Engineer: The target is a RiboL-PSP-HEPN domain-containing protein from Actinomycetes.

Target sequence: MKPRQLFDKLADQVSALSTLGQAQETQGQIESSASIYRACIVLSVSALDAYMHEKAAEAFLIAIRQGASATNASIDSYLQIQSSLFNQTQLASSVRYRLSFKTLVTPQAIDKAIDASGSDARAVWRAIGEARGSRESRLRNMLDLQVDRRNQIAHEADWDPAQLAFRRISLDHVTDCTECITSVVHNLDACWI

Starting minibinder: RSDSEEAVAIALKILYRAAKEQGFNFDEKEFEEALEDFKSDPDGITALMEILDALIEEIEKRS

Predicted structure:
Amino acid sequence: MKPRQLFDKLADQVSALSTLGQAQETQGQIESSASIYRACIVLSVSALDAYMHEKAAEAFLIAIRQGASATNASIDSYLQIQSSLFNQTQLASSVRYRLSFKTLVTPQAIDKAIDASGSDARAVWRAIGEARGSRESRLRNMLDLQVDRRNQIAHEADWDPAQLAFRRISLDHVTDCTECITSVVHNLDACWI
Amino acid sequence: RSDSEEAVAIALKILYRAAKEQGFNFDEKEFEEALEDFKSDPDGITALMEILDALIEEIEKRS
């Protein structure tokens, strides 16, 4: 399955959950709908991570097969492997295993993976900005916001210590997140190898 | 195991609890086993998709 197709399937499942959350909210099941919405944010960011793991593995294996010694050294340093010691089957599994320890959802983490593959992350993001008709920093800043909210949910149970309450959540938060994540994935897929 | 895998596990538990409050009677042991399969499989995306489909279906029945 191509990385883009994997993402689109996960995104469709998040969309189905979002619709169920809306139905529950309309029926007055506010606590249940808020739980579903929070899960949608976490799962949407996780769908980006799944895309990045598959896309980075693909990019690394292509680059190693092409045999550029500087790129192979960059990948070896990034993954902490000696790729020259592996046959083709061992290489694919080793690359995937080493990637499994990384979280690839922040703009900075995405940049490091792109650079390690021998591409220029700044050039990739500029191409995304040109394709979108906006500065690339806008999408990168929106992604940072979604990752921050996902971290608050996953690590802090979405509790706001300044307000002594759980953070408010709505369908708009979910929609903002899923639209941002989908834009990041679709533009990376178009602009990175 | 990455931070992303732990975040997914938390999201799945949140959904399981939301479904359980709706009268969802999915076997807790089966859910915990499916969750462990996801965590232990380096290519656990298929397991994730299957768990999500099951949870979506059960929530939908109760809605």

Analyst: Every structure and binding outcome here is a computed prediction, with nothing measured in an assay.

Engineer: The first trial makes the binder changes D3Q, A18K, M49E and I56L. D3 forms a salt bridge with target R150, A18 grazes target S32, and M49 and I56 both lie against target Q13. Is this likely to strengthen binding?

Analyst: No, it is predicted to weaken it greatly. No reliable bound arrangement emerges. A charge beside target L6 and L10, where binder M49 sat, may be costly, but the changes cannot be separated.

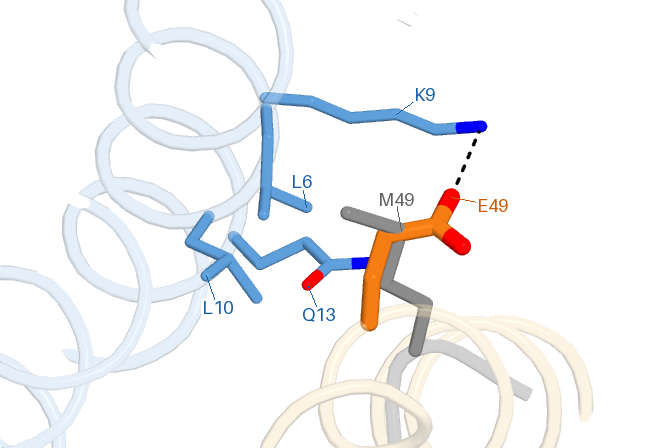
M49E is shown near target L6, L10 and Q13, with the old side chain gray, the new one orange and target residues blue. In every panel, a dashed line is a polar contact in that particular model; the text counts only contacts that most of the models share.

Engineer: Back on the starting design, take S2T, D3E, S4N and Q22A, all in helix 1. S2 brushes target S100, D3 pairs with target R150, S4 hydrogen-bonds to target D49, and Q22 to target Q29 and S32. Do these strengthen binding?

Analyst: No, predicted binding gets much weaker. Binder N4 keeps the bond to target D49, but E3 loses the salt bridge despite its charge, and A22 makes no lasting contact. Those losses may explain it.

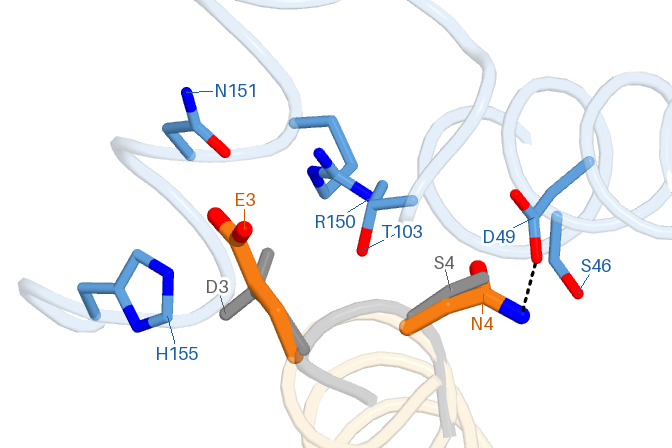
S4N and D3E are shown with target S46, D49, R150 and H155.

Engineer: Next come D3N, A11V, M49K and I56F. A11 nestles against target A39, V42 and L43, while D3 holds target R150, and M49 and I56 meet target Q13. Does this make a better binder?

Analyst: No, a far worse one in the prediction, with no dependable placement. Removing the acid and crowding a snug site could both contribute.

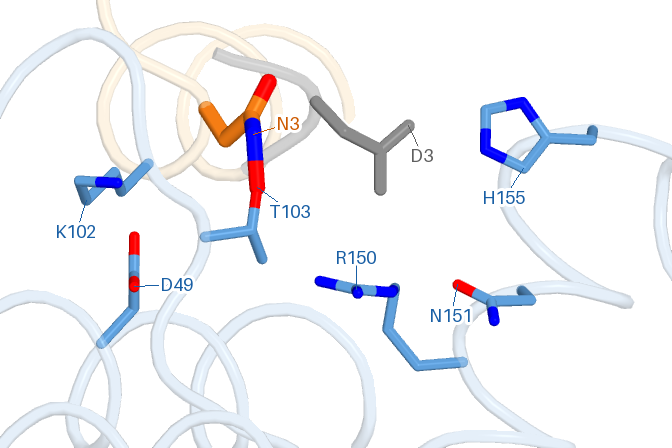
D3N is shown with target T103, R150 and H155.

Engineer: S4Q, I10E, A11Y and L52S replace residues touching target D49, A154, V42 and Q13, respectively. Before I order them, do they hurt binding?

Analyst: Yes, predicted binding suffers badly, and the binder's position becomes uncertain. Tyrosine may be too large for its site, while glutamate and serine give up hydrophobic surface.

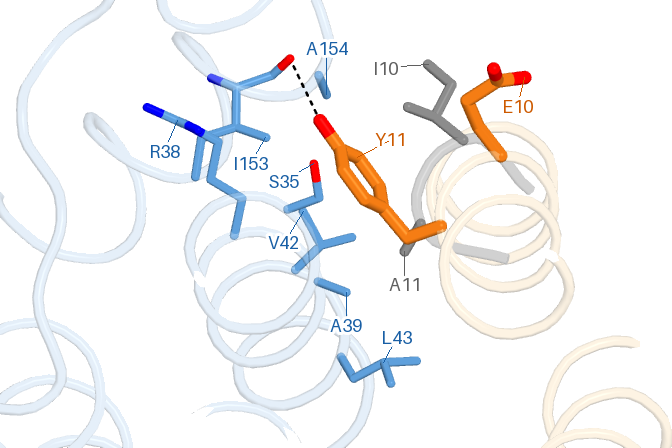
A11Y and I10E are shown with target A39, V42, L43 and A154.

Engineer: Consider S2T, D3Q, A11Y and A18T. S2 and A18 only skim the target, whereas D3 pairs with its R150 and A11 faces its V42. Are these predicted to strengthen binding?

Analyst: No, they are expected to weaken it greatly, again without a credible complex. I suspect the missing acid or the bulky tyrosine, though neither is isolated.

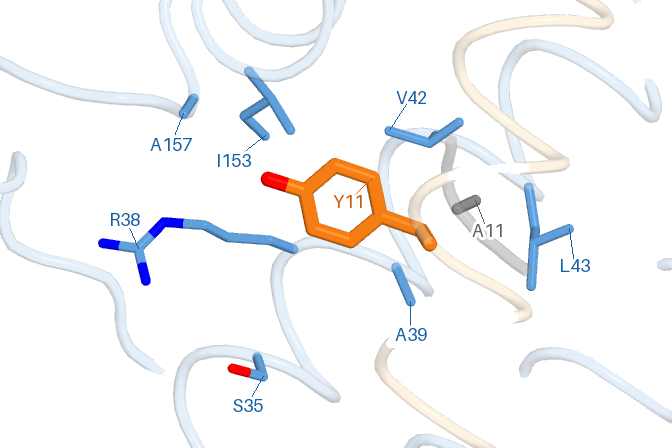
A11Y is shown among target A39, V42 and L43.

Engineer: D3S alone replaces the residue that pairs with target R150 and hydrogen-bonds to target H155. Does it strengthen binding?

Analyst: No, modelled binding gets weaker. Serine loses both interactions, and the hydrogen bonds from binder S4 to target T103 and binder Q22 to target S32 also go. Aspartate seems to anchor this end of helix 1, and since glutamate also misses the bridge, length probably matters alongside charge.

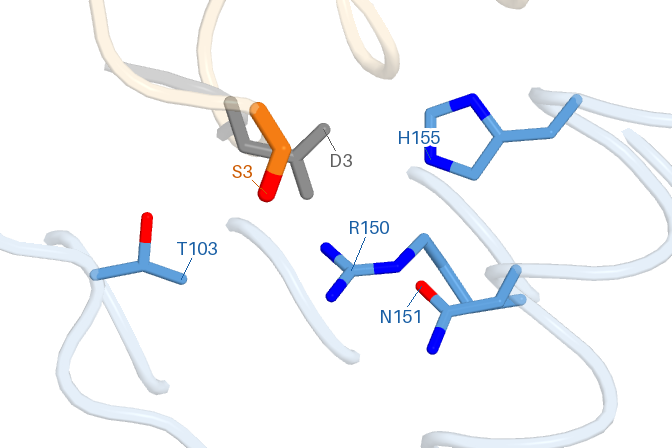
D3S is shown with target T103, R150 and H155.

Engineer: Now take D3M, A11L, I14T and S63D. D3 holds target R150, A11 meets target V42, I14 rests on target S35, and the terminal S63 grazes target L20. Is this a better binder?

Analyst: No, it is predicted to be much worse, with no trustworthy pose. The lost anchor may be compounded by leucine crowding the space that alanine filled.

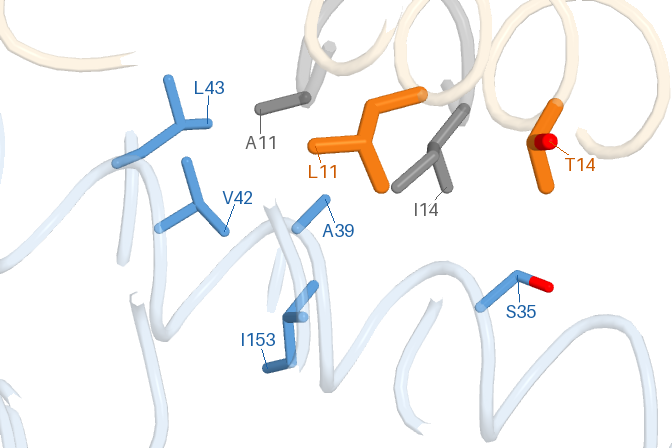
A11L and I14T are shown with target S35, A39, V42 and L43.

Engineer: M49Y changes a helix 3 residue lying across target L6, L10 and Q13, with a backbone hydrogen bond to the last. Before it goes on the order sheet, does it hurt?

Analyst: Yes, computed binding suffers greatly. Tyrosine still touches target L10 and Q13, but the hydrogen bond goes, and neither it nor binder I45 rests on target L6. A rigid ring probably fits less well than flexible methionine.

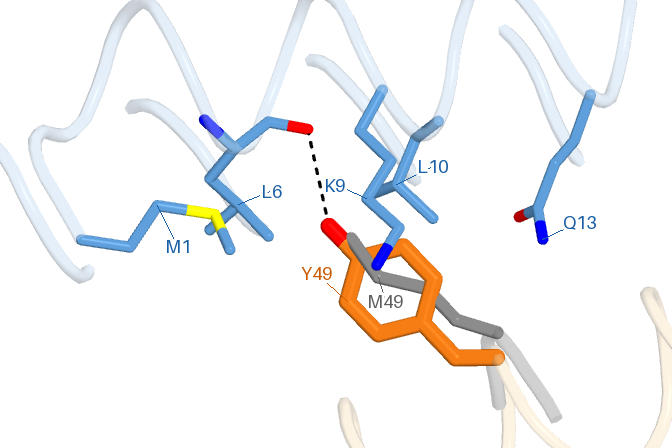
M49Y is shown with target L6, K9, L10 and Q13.

Engineer: What about D3Q, I14L, M49L and S63D? The old residues meet target R150, S35, L6 and, faintly, L20, respectively. Are these likely to strengthen binding?

Analyst: No, they are predicted to weaken it sharply. Binder L14 adds contact with target R38 and A39, but Q3 lacks the salt bridge and L49 misses target L6. The losses apparently outweigh any gain.

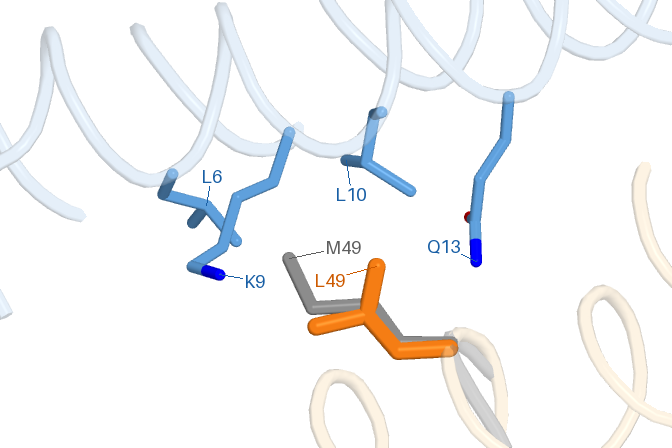
M49L is shown with target L6, K9, L10 and Q13.

Engineer: S4K replaces the serine that hydrogen-bonds to target D49 and has a backbone bond with target T103. Does it strengthen binding?

Analyst: No, predicted binding gets far weaker. Despite their opposite charges, the lysine hardly engages target D49, and binder D3 loses its bond to target H155. Lysine may simply be too long for so close a partner.

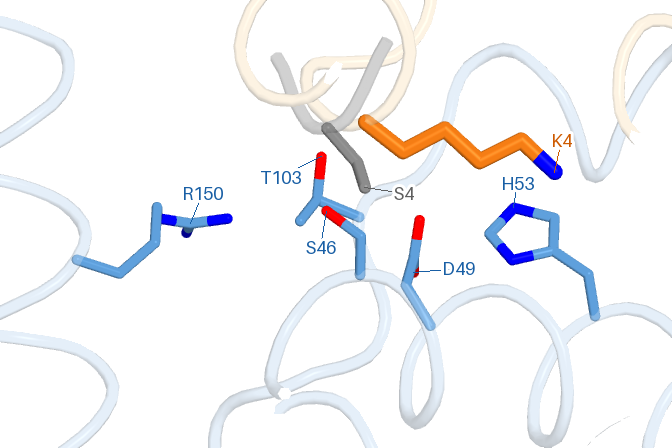
S4K is shown with target D49, H53 and T103.

Engineer: Next are R1M, L15K, I56V and E60K. R1 brushes target S100, L15 sits among target L17, I36 and A39, I56 also meets target L17, and E60 lies on target L20. Do they make a better binder?

Analyst: No, a much worse one is expected, and it finds no convincing placement. Burying lysine in a hydrophobic patch is a plausible cause, though not an isolated one.

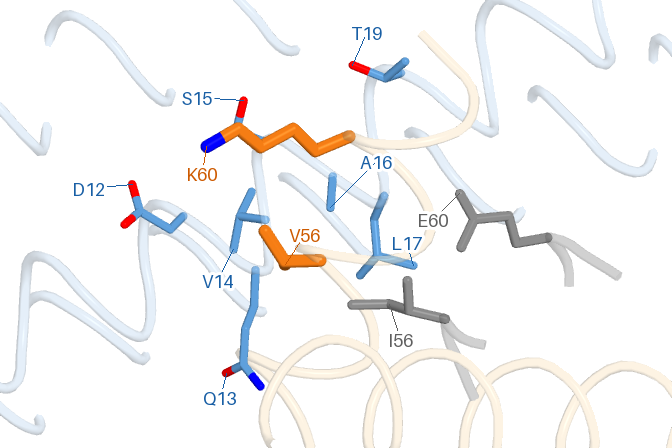
I56V and E60K are shown near target Q13, A16 and L17, with the variant laid onto the earlier design's pose.

Engineer: I59L alters a residue late in helix 3 that leans on target L20. Before I order it, does it hurt binding?

Analyst: No, it is predicted to help, and this becomes the running best. Leucine contacts target I36 instead. Moving the branch point probably lets an equally hydrophobic side chain reach the patch that binder L15 also uses.

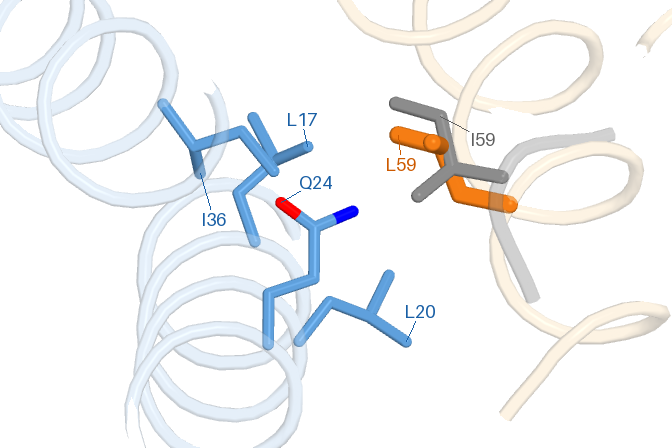
I59L is shown with target L17, L20, Q24 and I36.

Engineer: Keeping I59L, add D3H, I10L, L15W and D53S. D3 pairs with target R150, I10 touches target A154, L15 meets target I36, and D53 hydrogen-bonds to target Q13. Is this likely to strengthen binding?

Analyst: No, it is expected to weaken it severely. The complex is too uncertain to read contacts from, but tryptophan may overfill its site while the acidic anchor is missing.

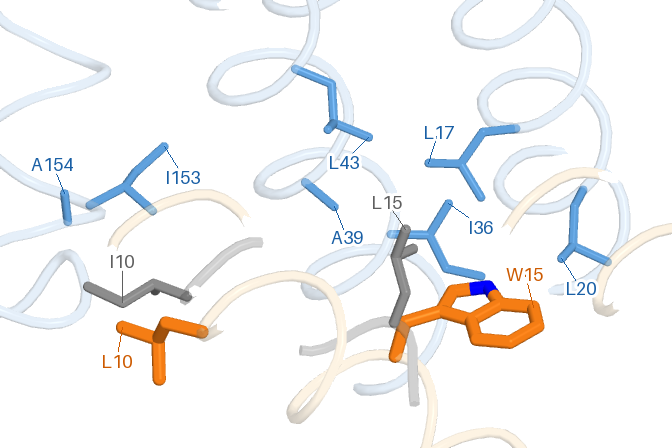
L15W and I10L are shown with target L17, I36, A39 and A154.

Engineer: A7Q replaces a helix 1 alanine in light contact with target V42, R150 and A154. Does it strengthen binding?

Analyst: No, modelled binding gets much weaker. Yet glutamine lies against target R150 and hydrogen-bonds to target H155, so the contacts do not explain the drop. It might intrude on the site that binder D3 uses.

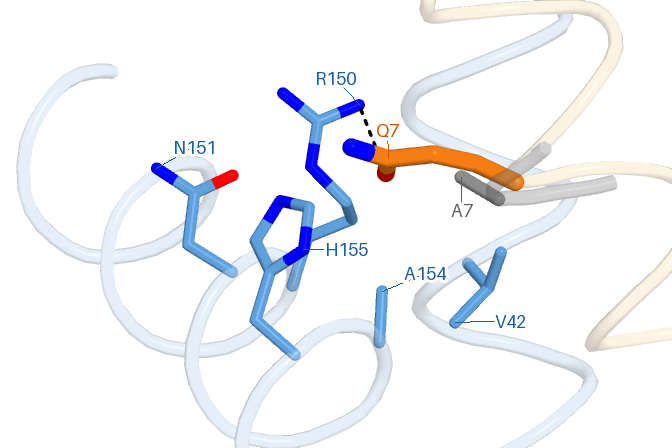
A7Q is shown with target V42, R150 and H155.

Engineer: Take R1E, Q22A, L48Y and E60A. R1 skims target S100, Q22 bonds to target Q29 and S32, L48 touches target L10, and E60 touches target L20. Is the binder better?

Analyst: No, it is predicted to be worse. Binder Y48 and L52 gain contact with target L43, but E1 and A22 have no steady partner and A60 only grazes target L20. The extra packing may not repay those losses.

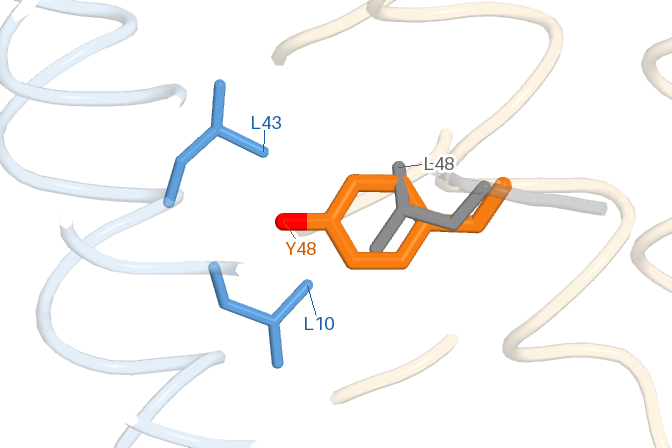
L48Y is shown with target L10 and L43.

Engineer: I45F, L48M, M49L and L52I rework the face of helix 3 that covers target L6, L10 and Q13. Before I order this set, does it hurt?

Analyst: Yes, expected binding suffers heavily. Binder L49 loses packing against target L6 and Q13, although F45 reaches target A50 and I52 reaches target L43. Everything stays hydrophobic, which suggests that shape matters here.

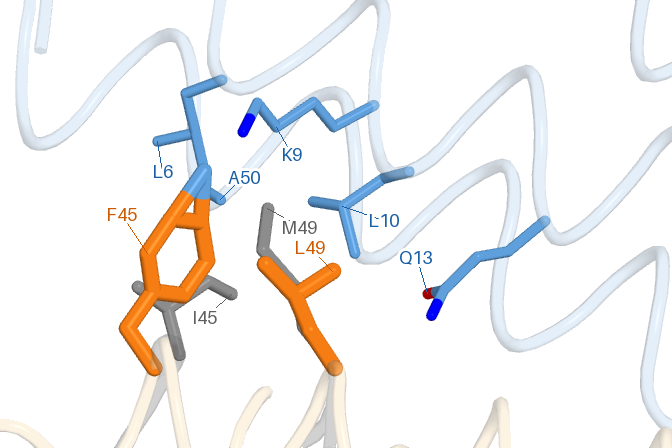
M49L and I45F are shown with target L6, L10, Q13 and A50.

Engineer: Now consider S4N, I10V, I14L and F26L. S4 bonds to target D49, I10 meets target A154, I14 meets target S35, and F26, in a loop, has no regular target contact. Are these predicted to strengthen binding?

Analyst: Yes, modelled binding improves, and this becomes the running best. Binder N4 hydrogen-bonds to target S46 as well as D49, V10 keeps target A154, and L14 spreads across target S35, R38 and A39. Binder L26 stays off the interface. The added bond and broader packing may help, but S4N and I14L also appear in losing sets, and no change earns the credit alone.

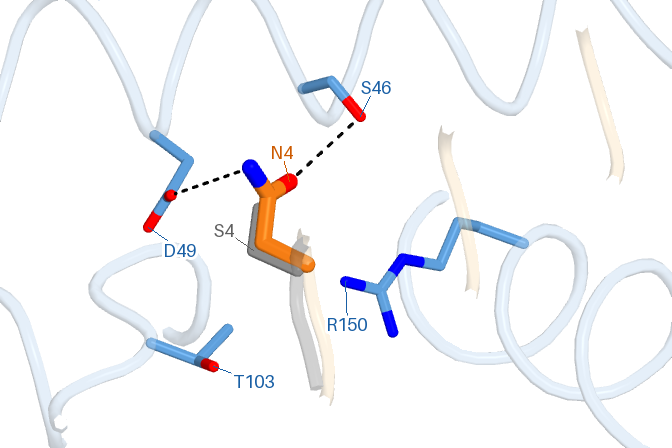
S4N is shown with target S46, D49, T103 and R150.

Engineer: On that design, make V8N, V10H, A18Q and L59I. V8 grazes target S46, V10 touches target A154, and A18 and L59 both meet target I36. Do these strengthen binding?

Analyst: No, predicted binding gets far weaker. Binder N8 hydrogen-bonds to target S46, H10 to the backbone of target I153, and Q18 to target Q24 and S32. However, binder I59 returns to target L20, and L14 loses target S35. The new bonds may not repay stripping water from polar groups, and a favorable change is undone.

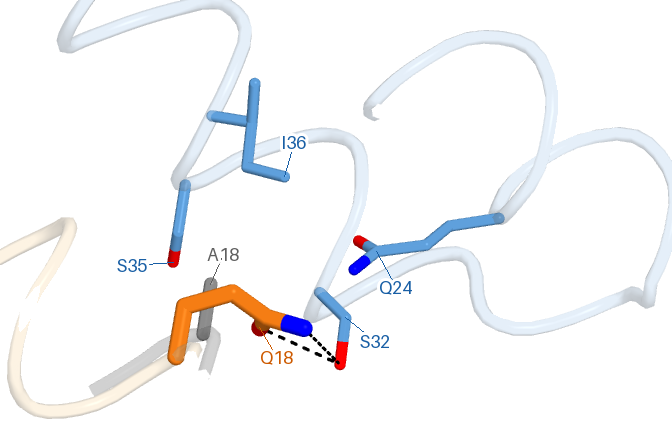
A18Q is shown with target Q24, S32, S35 and I36.

Engineer: Which design is best overall?

Analyst: The one carrying S4N, I10V, I14L, F26L and I59L. It is predicted to bind better than the start, with a confidently modelled interface.

Final sequence: RSDNEEAVAVALKLLYRAAKEQGFNLDEKEFEEALEDFKSDPDGITALMEILDALIEELEKRS

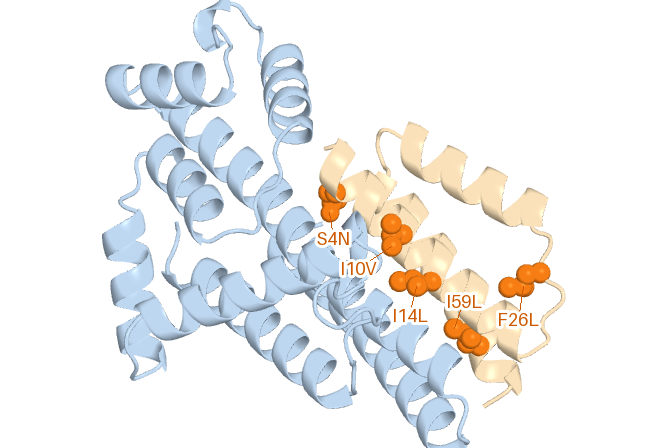
The whole final complex shows the target in pale blue, the binder in pale orange and side chains differing from the start as orange spheres.

Engineer: What does this target want from a binder?

Analyst: The predictions favor short polar anchors early in helix 1: aspartate at binder position 3 for target R150 and H155, and asparagine or serine at 4 for target D49. Further along, they favor alanine at 7, 11 and 18, aliphatic side chains at 10, 14 and 15, and glutamine at 22 for target Q29 and S32, though most of that evidence comes from combined changes.

On helix 3, they favor methionine at 49 across target L6, L10 and Q13, and leucine at 59 against target I36. Binder I45, L52 and I56 supply further packing, and D53 hydrogen-bonds to target Q13.

They argue against losing the binder's aspartate at 3, or placing lysine at 4, glutamine at 7 or tyrosine at 49. Less directly, they disfavor bulk at 11 and charges within the hydrophobic patches. Extra hydrogen bonds alone do not ensure stronger predicted binding.